The target is subunit F of an archaeal A-type ATP synthase, possibly just one domain of it.

Target sequence: MMAELAVVGREQFVVGFQLAGIRTIFQPGDDPYRTFQEIRANKNISVVIVDEDVLNRLDLHDRSEIEDSVNPVFVPLSEEASQENLRRLIRKSVGVDLWEQK

The binder is a nanobody (VHH) of 121 residues.

Starting sequence: QVQLVESGGGLVQAGGSLRLSCAASGRTSSIPNMGWFRQAPGKEREFVAVVRLINGATDYAHSVKGRFTISRDNAKNTVYLQMNSLKPEDTAVYYCAVLGIDESGNLSPYWGQGTQVTVSS

Structure prediction before any mutation:
């Protein structure tokens, strides 16, 4: 069974992951809880990187439900914190460390 | 900073072909991947295709796989999107996008202005 990484967020948050090769992307509309329920219904998704700004739009009960999820596991990140994940994905995809020449 | 200029859009009949170009200038030595997105009226911008610049590996949205081909000319810092078997559903503004490494070492998305593709029935 193939486990997939998904990313949920505003366009500005997800575009980096899309360009880094992540295919399972969700951009919530007016009802972010519906988006999270859609993701949880997909048995192939095991880890979800979540734009923290999207989680902030949920009420406390719904947010706690997402944060407590174990399958999939939701990993909230700020846009700044996602930089480490993006750098790791880029290093893996190109096979070189573009940051070593700083 | 990276500047992107798209070209090649236009009006074409269903079943036809178009080739889009995206030329990158500025700080291009640190661009790992380049891609295409599109936005139809009233819809969110969606991923179309990406090419990895060091090894040429590609990936495509399901809706265009088999019809669209992304390619790259490394010497010109230019990517192309060859669009065949076009359908009215492909009508959109097509945007080129890159992740560039800025002065602080952060990955930042850079977008072109977009080029209109209209596919008539």
């Amino acid at each position: 069974m193939m486990a997939e990484l998904a990313v949920v967020g505003r366009e500005q948050f997800v575009v980096g992951f899309q360009l880094a090769g992540i295919r399972t992307i969700f951009q919530p509309g007016d009802d972010p809880y519906r988006t999270f329920q859609e993701i949880r219904a997909n048995k192939n998704i095991s880890v979800v990187i979540v734009d923290e700004d999207v989680l902030n739009r949920l009420d406390l009960h719904d947010r706690s439900e997402i944060e407590d999820s174990v399958n999939p596991v939701f990993v909230p990140l700020s846009e700044e914190a996602s930089q480490e994940n993006l750098r790791r994905l880029i290093r893996k995809s190109v096979g070189v460390d573009l940051w070593e020449q700083k | 900073q990276v500047q992107l200029v798209e070209s090649g859009g236009g009006l074409v009949q269903a079943g036809g072909s178009l080739r889009l170009s995206c030329a990158a200038s500025g700080r291009t030595s640190s661009i790992p991947n380049m891609g295409w997105f599109r936005q139809a009226p009233g819809k969110e911008r969606e991923f179309v295709a990406v090419v990895r610049l060091i090894n040429g590996a590609t990936d495509y949205a399901h809706s265009v796989k088999g019809r669209f081909t992304i390619s790259r000319d490394n010497a010109k810092n230019t990517v192309y999107l060859q669009m065949n078997s076009l359908k009215p559903e492909d009508t959109a503004v097509y945007y080129c996008a890159v992740l560039g490494i800025d002065e602080s070492g952060n990955l930042s998305p850079y977008w072109g202005q977009g080029t209109q593709v209209t596919v008539s029935s």

Both chains are numbered sequentially, without an antibody numbering scheme. The target's site includes a helical stretch bearing Glu11, Val15, Gln18 and Leu19, another running from Gln83 to Val94, and loop residues such as Gly21, Arg23, Leu98 and Trp99. The nanobody meets it with its CDR loops and part of its framework.

All structures and binding effects here come from a prediction model, not from laboratory tests. Each step makes one mutation in the running best, initially the starting design, and only improvements are carried forward.

## Step 1: Met34 to Pro

Met34 to Pro, in CDR1, likely makes the nanobody a looser binder than the running best, according to the model. Both residues only graze the target's Leu19, but the binder's nearby Pro32 loses contact with the target's Ile90. Proline restricts the backbone and lacks an amide hydrogen, so it may distort the base of the loop.

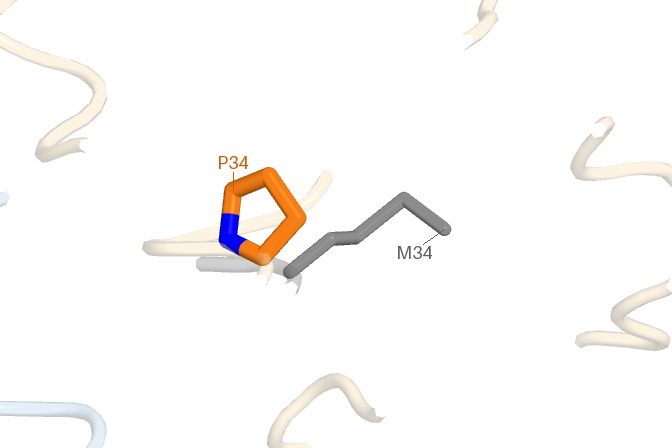
Met34 to Pro, with the old side chain gray and the new one orange; target residues are blue in the close-ups, but none is near enough to appear here. In every panel, a dashed line is a polar contact in that particular model; a bond that most other predictions lack is treated as absent in the text.

## Step 2: Asn55 to Gly

Asn55 to Gly, in CDR2, seems to leave predicted affinity intact. The asparagine only brushes the target's Ser93, and glycine has no stable contact, while the binder's Leu107 picks up the target's Ile90. In this design the side chain apparently contributes little, but removing it brings no advantage, so Asn55 stays.

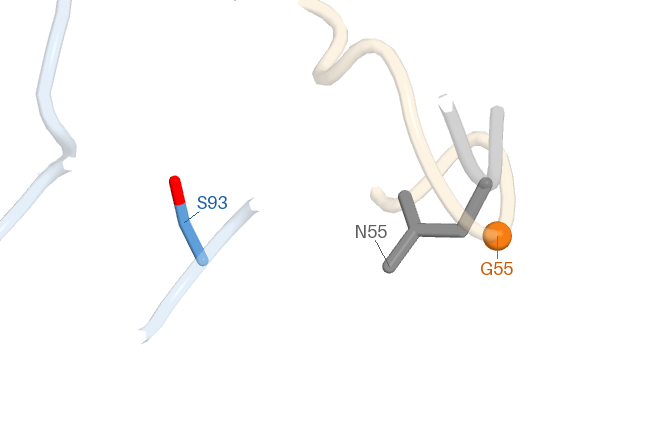
Asn55 to Gly, beside the target's Ser93.

## Step 3: Pro109 to Gly

The predicted interaction between the target and the Pro109 to Gly variant suffers. This CDR3 proline rests against the target's Val15, and with glycine the model cannot place the binder reliably. Glycine removes a nonpolar ring and frees the backbone, and either effect could account for the loss.

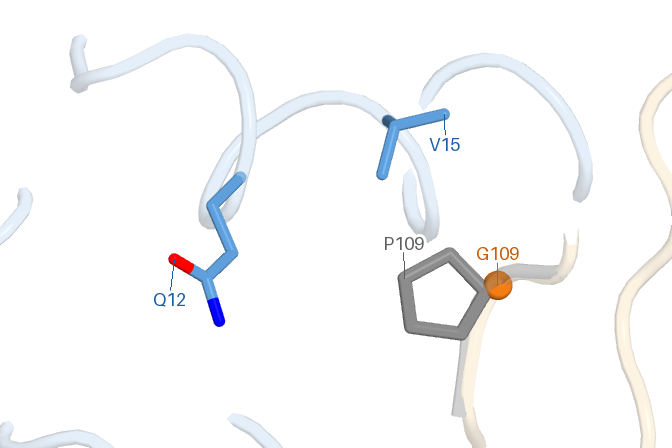
Pro109 to Gly, with the target's Gln12 and Val15.

## Step 4: Gly35 to Arg

Gly35 to Arg, in CDR1, is expected to make the binder far looser than the running best. The glycine lies at the edge of contact with the target's Leu19, and the variant has no dependable binding pose. A long, charged side chain probably finds neither room nor a polar partner against that leucine.

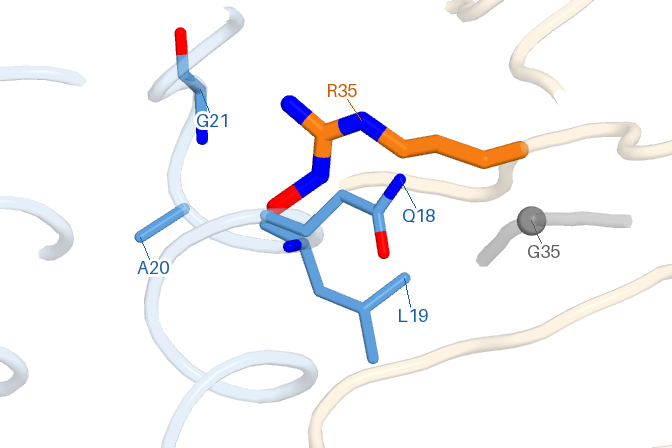
Gly35 to Arg, facing the target's Gln18, Leu19, Ala20 and Gly21.

## Step 5: Leu99 to Ile

Leu99 to Ile, in CDR3, seems to preserve modelled affinity. Both isomers lie against the target's Gly16 and Leu19, suggesting that this spot accepts either branching pattern. Further along the loop, Ile101 loses the target's Leu98, and Gly105 loses its backbone hydrogen bond to the target's Trp99, without a clear cost. Leucine is retained.

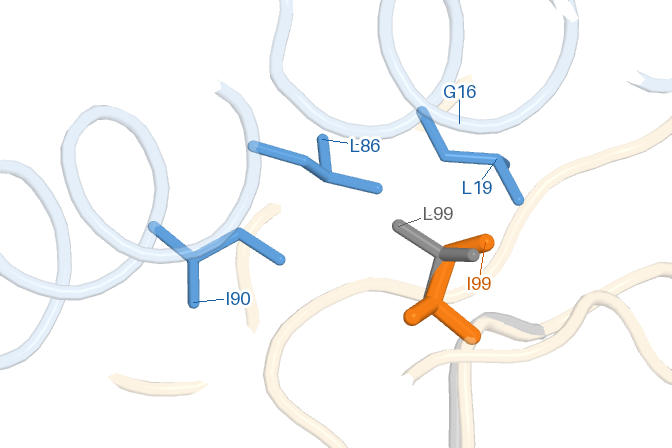
Leu99 to Ile, among the target's Gly16, Leu19, Leu86 and Ile90.

## Step 6: Ile54 to Pro

The computed interaction between the target and the Ile54 to Pro variant is essentially unaffected. Proline takes over the nonpolar contact that this CDR2 residue makes with the target's Val94. The binder's Lys65 also no longer sits near the target's like-charged Arg23, but any relief of repulsion yields no net gain. Ile54 remains.

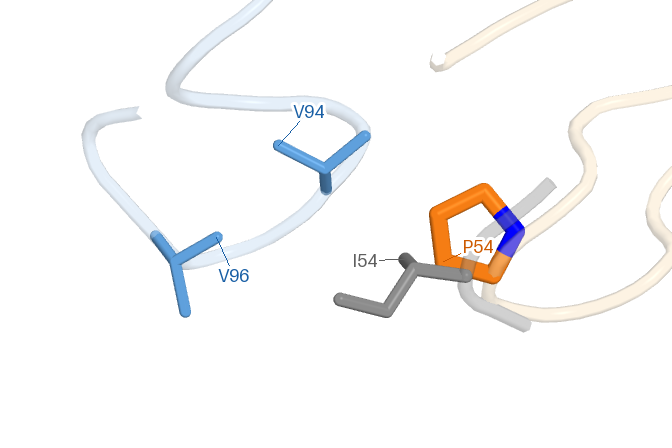
Ile54 to Pro, next to the target's Val94 and Val96.

## Step 7: Ala97 to Glu

Ala97 to Glu, at the base of CDR3, is predicted to give a much looser binder than the running best. Alanine makes only glancing contact with the target's Leu19, and with glutamate the model finds no convincing complex. Burying a carboxylate against a hydrophobic surface is costly, and the extra bulk may compound the problem. A residue with little contact can still have little freedom to change.

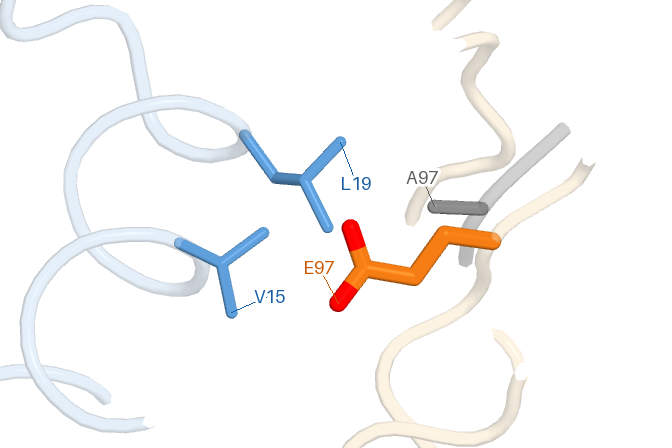
Ala97 to Glu, opposite the target's Val15 and Leu19.

## Step 8: Asn106 to Gly

Asn106 to Gly, in CDR3, seems to diminish predicted affinity. Asparagine leans on the target's Gln83 and hydrogen-bonds to its Arg87, whereas glycine keeps only a faint contact with Gln83. The amide appears well suited to these polar neighbors, although added loop flexibility could also contribute to the decline.

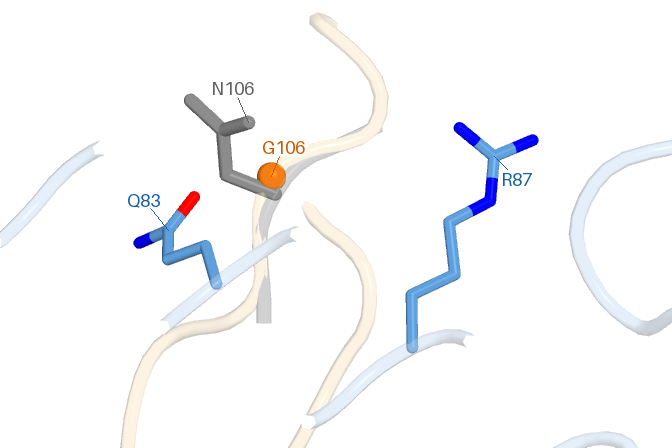
Asn106 to Gly, with the target's Gln83 and Arg87.

## Step 9: Ile54 to Phe

The modelled interaction between the target and the Ile54 to Phe variant is about the same as before, so the mutation is not kept. The aromatic ring meets the target's Val94 just as isoleucine does. Together with the proline result, this suggests that nonpolar contact here is undemanding about size and shape.

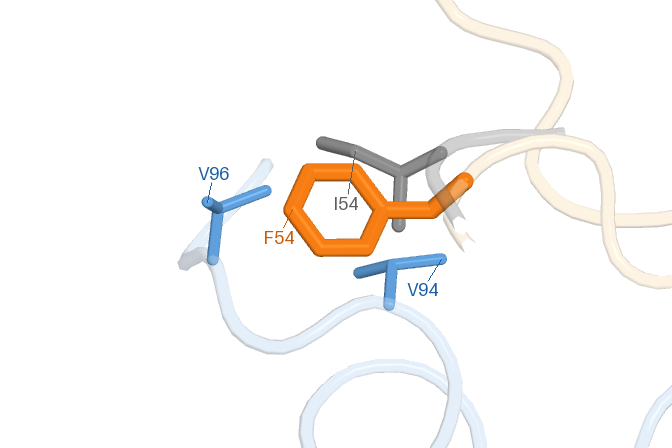
Ile54 to Phe, next to the target's Val94 and Val96.

## Step 10: Ser30 to Arg

Ser30 to Arg, in CDR1, is predicted to make the binder neither tighter nor looser than the running best. Serine skims the target's Leu98, while the longer arginine reaches its Gln101. That contact, near the end of the target chain, may be too peripheral to matter. Serine stays.

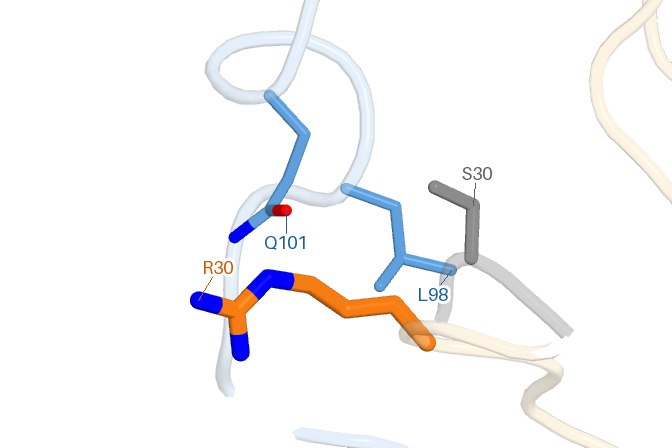
Ser30 to Arg, near the target's Leu98 and Gln101.

## Step 11: Pro32 to Leu

Pro32 to Leu, also in CDR1, seems to leave computed affinity unchanged. Proline touches the target's Ile90 and Leu98, and leucine keeps only Leu98. Elsewhere, the binder's Arg52 gains a hydrogen bond to the backbone of the target's Ala20, while the binder's Leu99 loses the target's Gly16. These shifts may offset each other, and the starting design remains the running best.

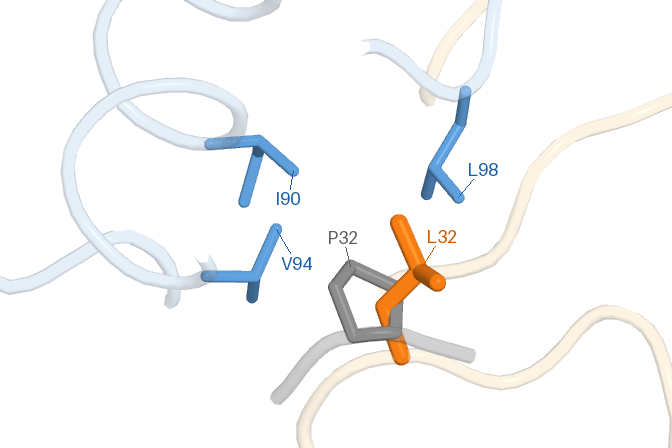
Pro32 to Leu, among the target's Ile90, Val94 and Leu98.

## Step 12: Asn33 to Val

The predicted interaction between the target and the Asn33 to Val variant benefits, and this CDR1 mutation enters the running best. Valine keeps asparagine's contact with the target's Leu19 but gives up the hydrogen bond to its backbone. Meanwhile, the binder's Arg52 bonds to the backbone of the target's Ala20, and the binder's Leu107 reaches the target's Ile90.

Each of those new contacts has appeared in a neutral step, so neither is a sufficient explanation alone. Valine may simply suit the nonpolar surroundings better, with no amide to strip of water on binding.

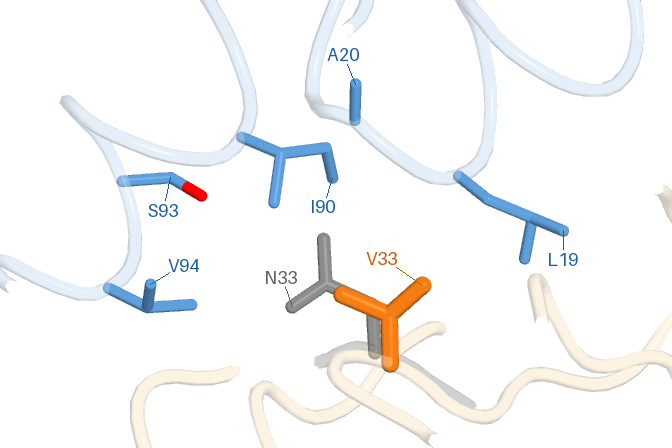
Asn33 to Val, with the target's Leu19, Ala20, Ile90, Ser93 and Val94.

## Step 13: Arg52 to Ile

Arg52 to Ile, in CDR2, is expected to make the binder far looser than the new running best. Arginine hydrogen-bonds to the backbone of the target's Ala20 and lies along its Ser93, and without it the pose becomes uncertain. Isoleucine is shorter and has no side-chain donor, so it probably cannot link these two parts of the site.

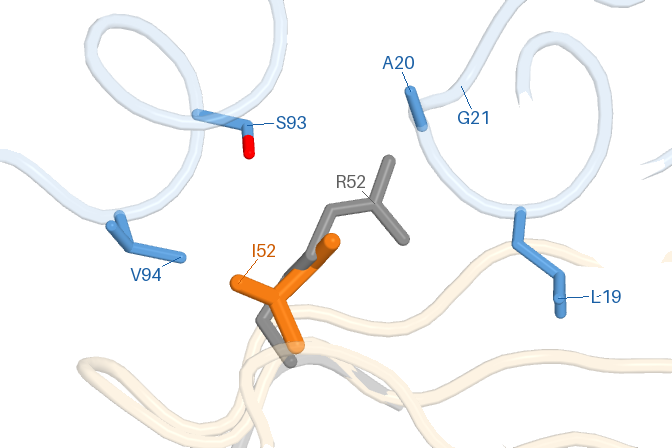
Arg52 to Ile, laid onto the earlier design's pose, with the target's Leu19, Ala20, Gly21, Ser93 and Val94.

## Step 14: Val50 to Trp

Val50 to Trp, in CDR2, seems to enhance predicted affinity, and it joins Val33 in the running best. Valine touches only the target's Leu19, while tryptophan extends to Gly21 as well. Since glycine has no side chain, it plausibly leaves room for a broad, flat ring.

The binder's neighboring Arg52 also settles against the target's Ala20 and gains a hydrogen bond to its Ser93. Together these changes apparently outweigh the contacts lost between the binder's Val33 and the target's Leu19, and between the binder's Phe47 and the target's Gln18.

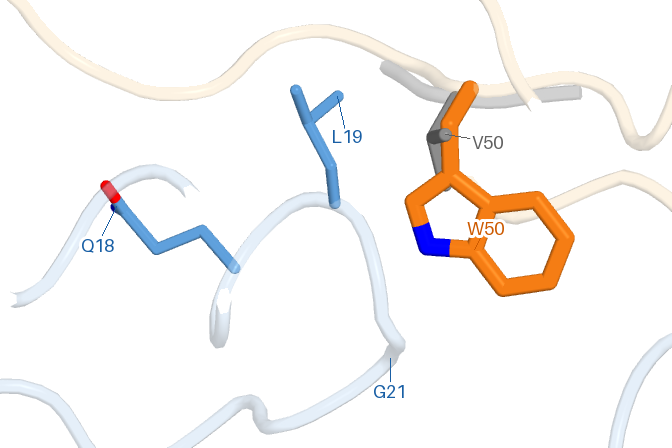
Val50 to Trp, with the target's Gln18, Leu19 and Gly21.

## Step 15: Arg52 to Leu

The computed interaction between the target and the Arg52 to Leu variant suffers severely. In the running best, arginine now hydrogen-bonds to the target's Ser93 and to the backbone of its Leu19 and Ala20, and also contacts its Val94. With leucine, no trustworthy pose emerges. As with isoleucine, a hydrocarbon side chain seems unable to stand in for this polar network.

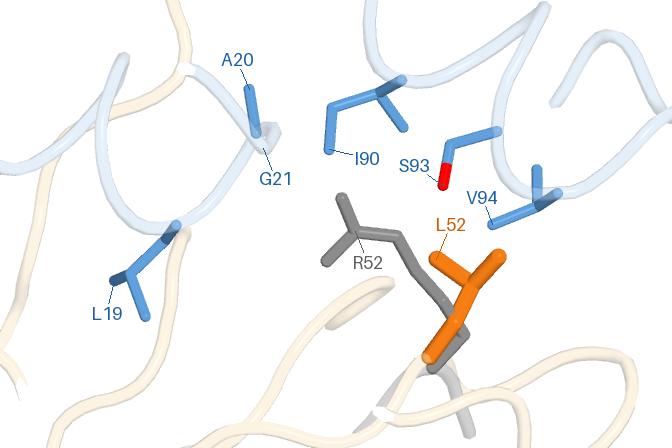
Arg52 to Leu, laid onto the earlier design's pose, with the target's Leu19, Ala20, Gly21, Ile90, Ser93 and Val94.

## Step 16: Arg52 to Tyr

Arg52 to Tyr likely makes the binder much looser than the running best, by the model's estimate. Again the links to the target's Leu19, Ala20 and Ser93 give way to an unresolved pose. Tyrosine can donate a hydrogen bond, but a hydroxyl on a rigid ring differs greatly from a guanidinium on a flexible chain. All the replacements tried point to a need for arginine's combination of reach, charge and multiple donors.

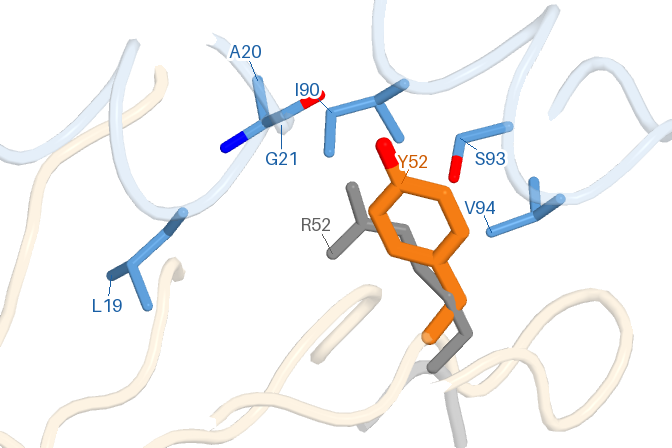
Arg52 to Tyr, laid onto the earlier design's pose, with the target's Leu19, Ala20, Gly21, Ile90, Ser93 and Val94.

## Step 17: Asn55 to Gln

Asn55 to Gln seems to reduce modelled affinity. Unlike in the starting design, Asn55 now hydrogen-bonds to the backbone of the target's Ser93. Glutamine keeps that bond and adds contact with the target's Val94. The binder's Val33 regains the target's Leu19, while the binder's Ile54 loses the target's Leu98. These contacts do not clearly explain the decline, though the longer side chain may nudge CDR2 out of place.

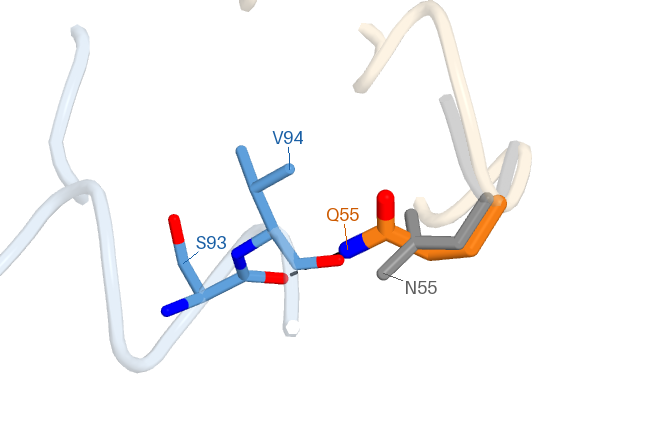
Asn55 to Gln, beside the target's Ser93 and Val94.

## Step 18: Leu107 to Trp

The predicted interaction between the target and the Leu107 to Trp variant suffers greatly. This CDR3 leucine nestles among the target's Leu86, Arg87, Ile90 and Trp99, with a backbone hydrogen bond to its Gln83. Tryptophan keeps all of these except Trp99.

The binder's Pro32 and Ile101 also lose the target's Leu98, and Ile101 loses the target's Trp99. Val33 regains the target's Leu19, which evidently does not compensate. The larger ring probably crowds the target's Leu98–Trp99 loop away from the binder.

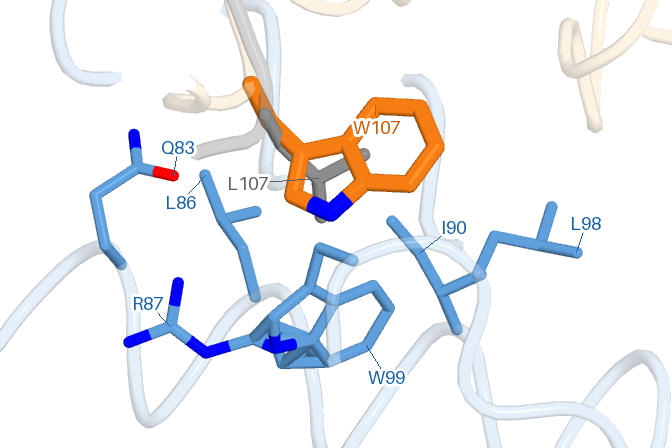
Leu107 to Trp, among the target's Gln83, Leu86, Arg87, Ile90, Leu98 and Trp99.

## The final design

The best design overall carries Asn33 to Val and Val50 to Trp. It is predicted to bind far better than the starting design, with a confidently modelled interface.

Final sequence: QVQLVESGGGLVQAGGSLRLSCAASGRTSSIPVMGWFRQAPGKEREFVAWVRLINGATDYAHSVKGRFTISRDNAKNTVYLQMNSLKPEDTAVYYCAVLGIDESGNLSPYWGQGTQVTVSS

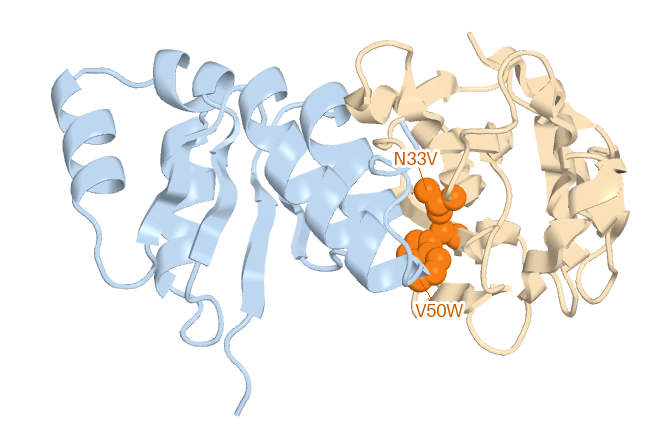
The final complex, with the target pale blue, the binder pale orange and the mutated Val33 and Trp50 side chains as orange spheres.

## What this target wants from a binder

The predictions favor nonpolar cover for the target's Val15 and Leu19, supplied by the binder's Phe37, Leu99, Pro109 and Trp111, with Trp50 spreading from Leu19 to Gly21. Valine is preferred to asparagine at binder position 33, even though it keeps no steady target contact in the final design. Around the target's Ile90, Leu98 and Trp99, the model favors moderately sized nonpolar residues, as at the binder's Pro32, Ile101 and Leu107.

Among polar residues, the binder's Arg52 appears central, linking the target's Leu19 and Ala20 backbone to its Ser93. The binder's Asn106 suits the target's Gln83 and Arg87, and asparagine is preferred to glutamine at binder position 55. Salt bridges from the binder's Arg45 to the target's Glu11, and from the binder's Asp59 to the target's Arg23, persist, though no step tests them.

Binder positions 30 and 54 look tolerant, but the substitutions tried there bring no predicted gain. The predictions argue against large charged side chains at binder positions 35 and 97, proline at 34, glycine at 106 or 109, tryptophan at 107, and replacing Arg52 with an aliphatic or aromatic residue.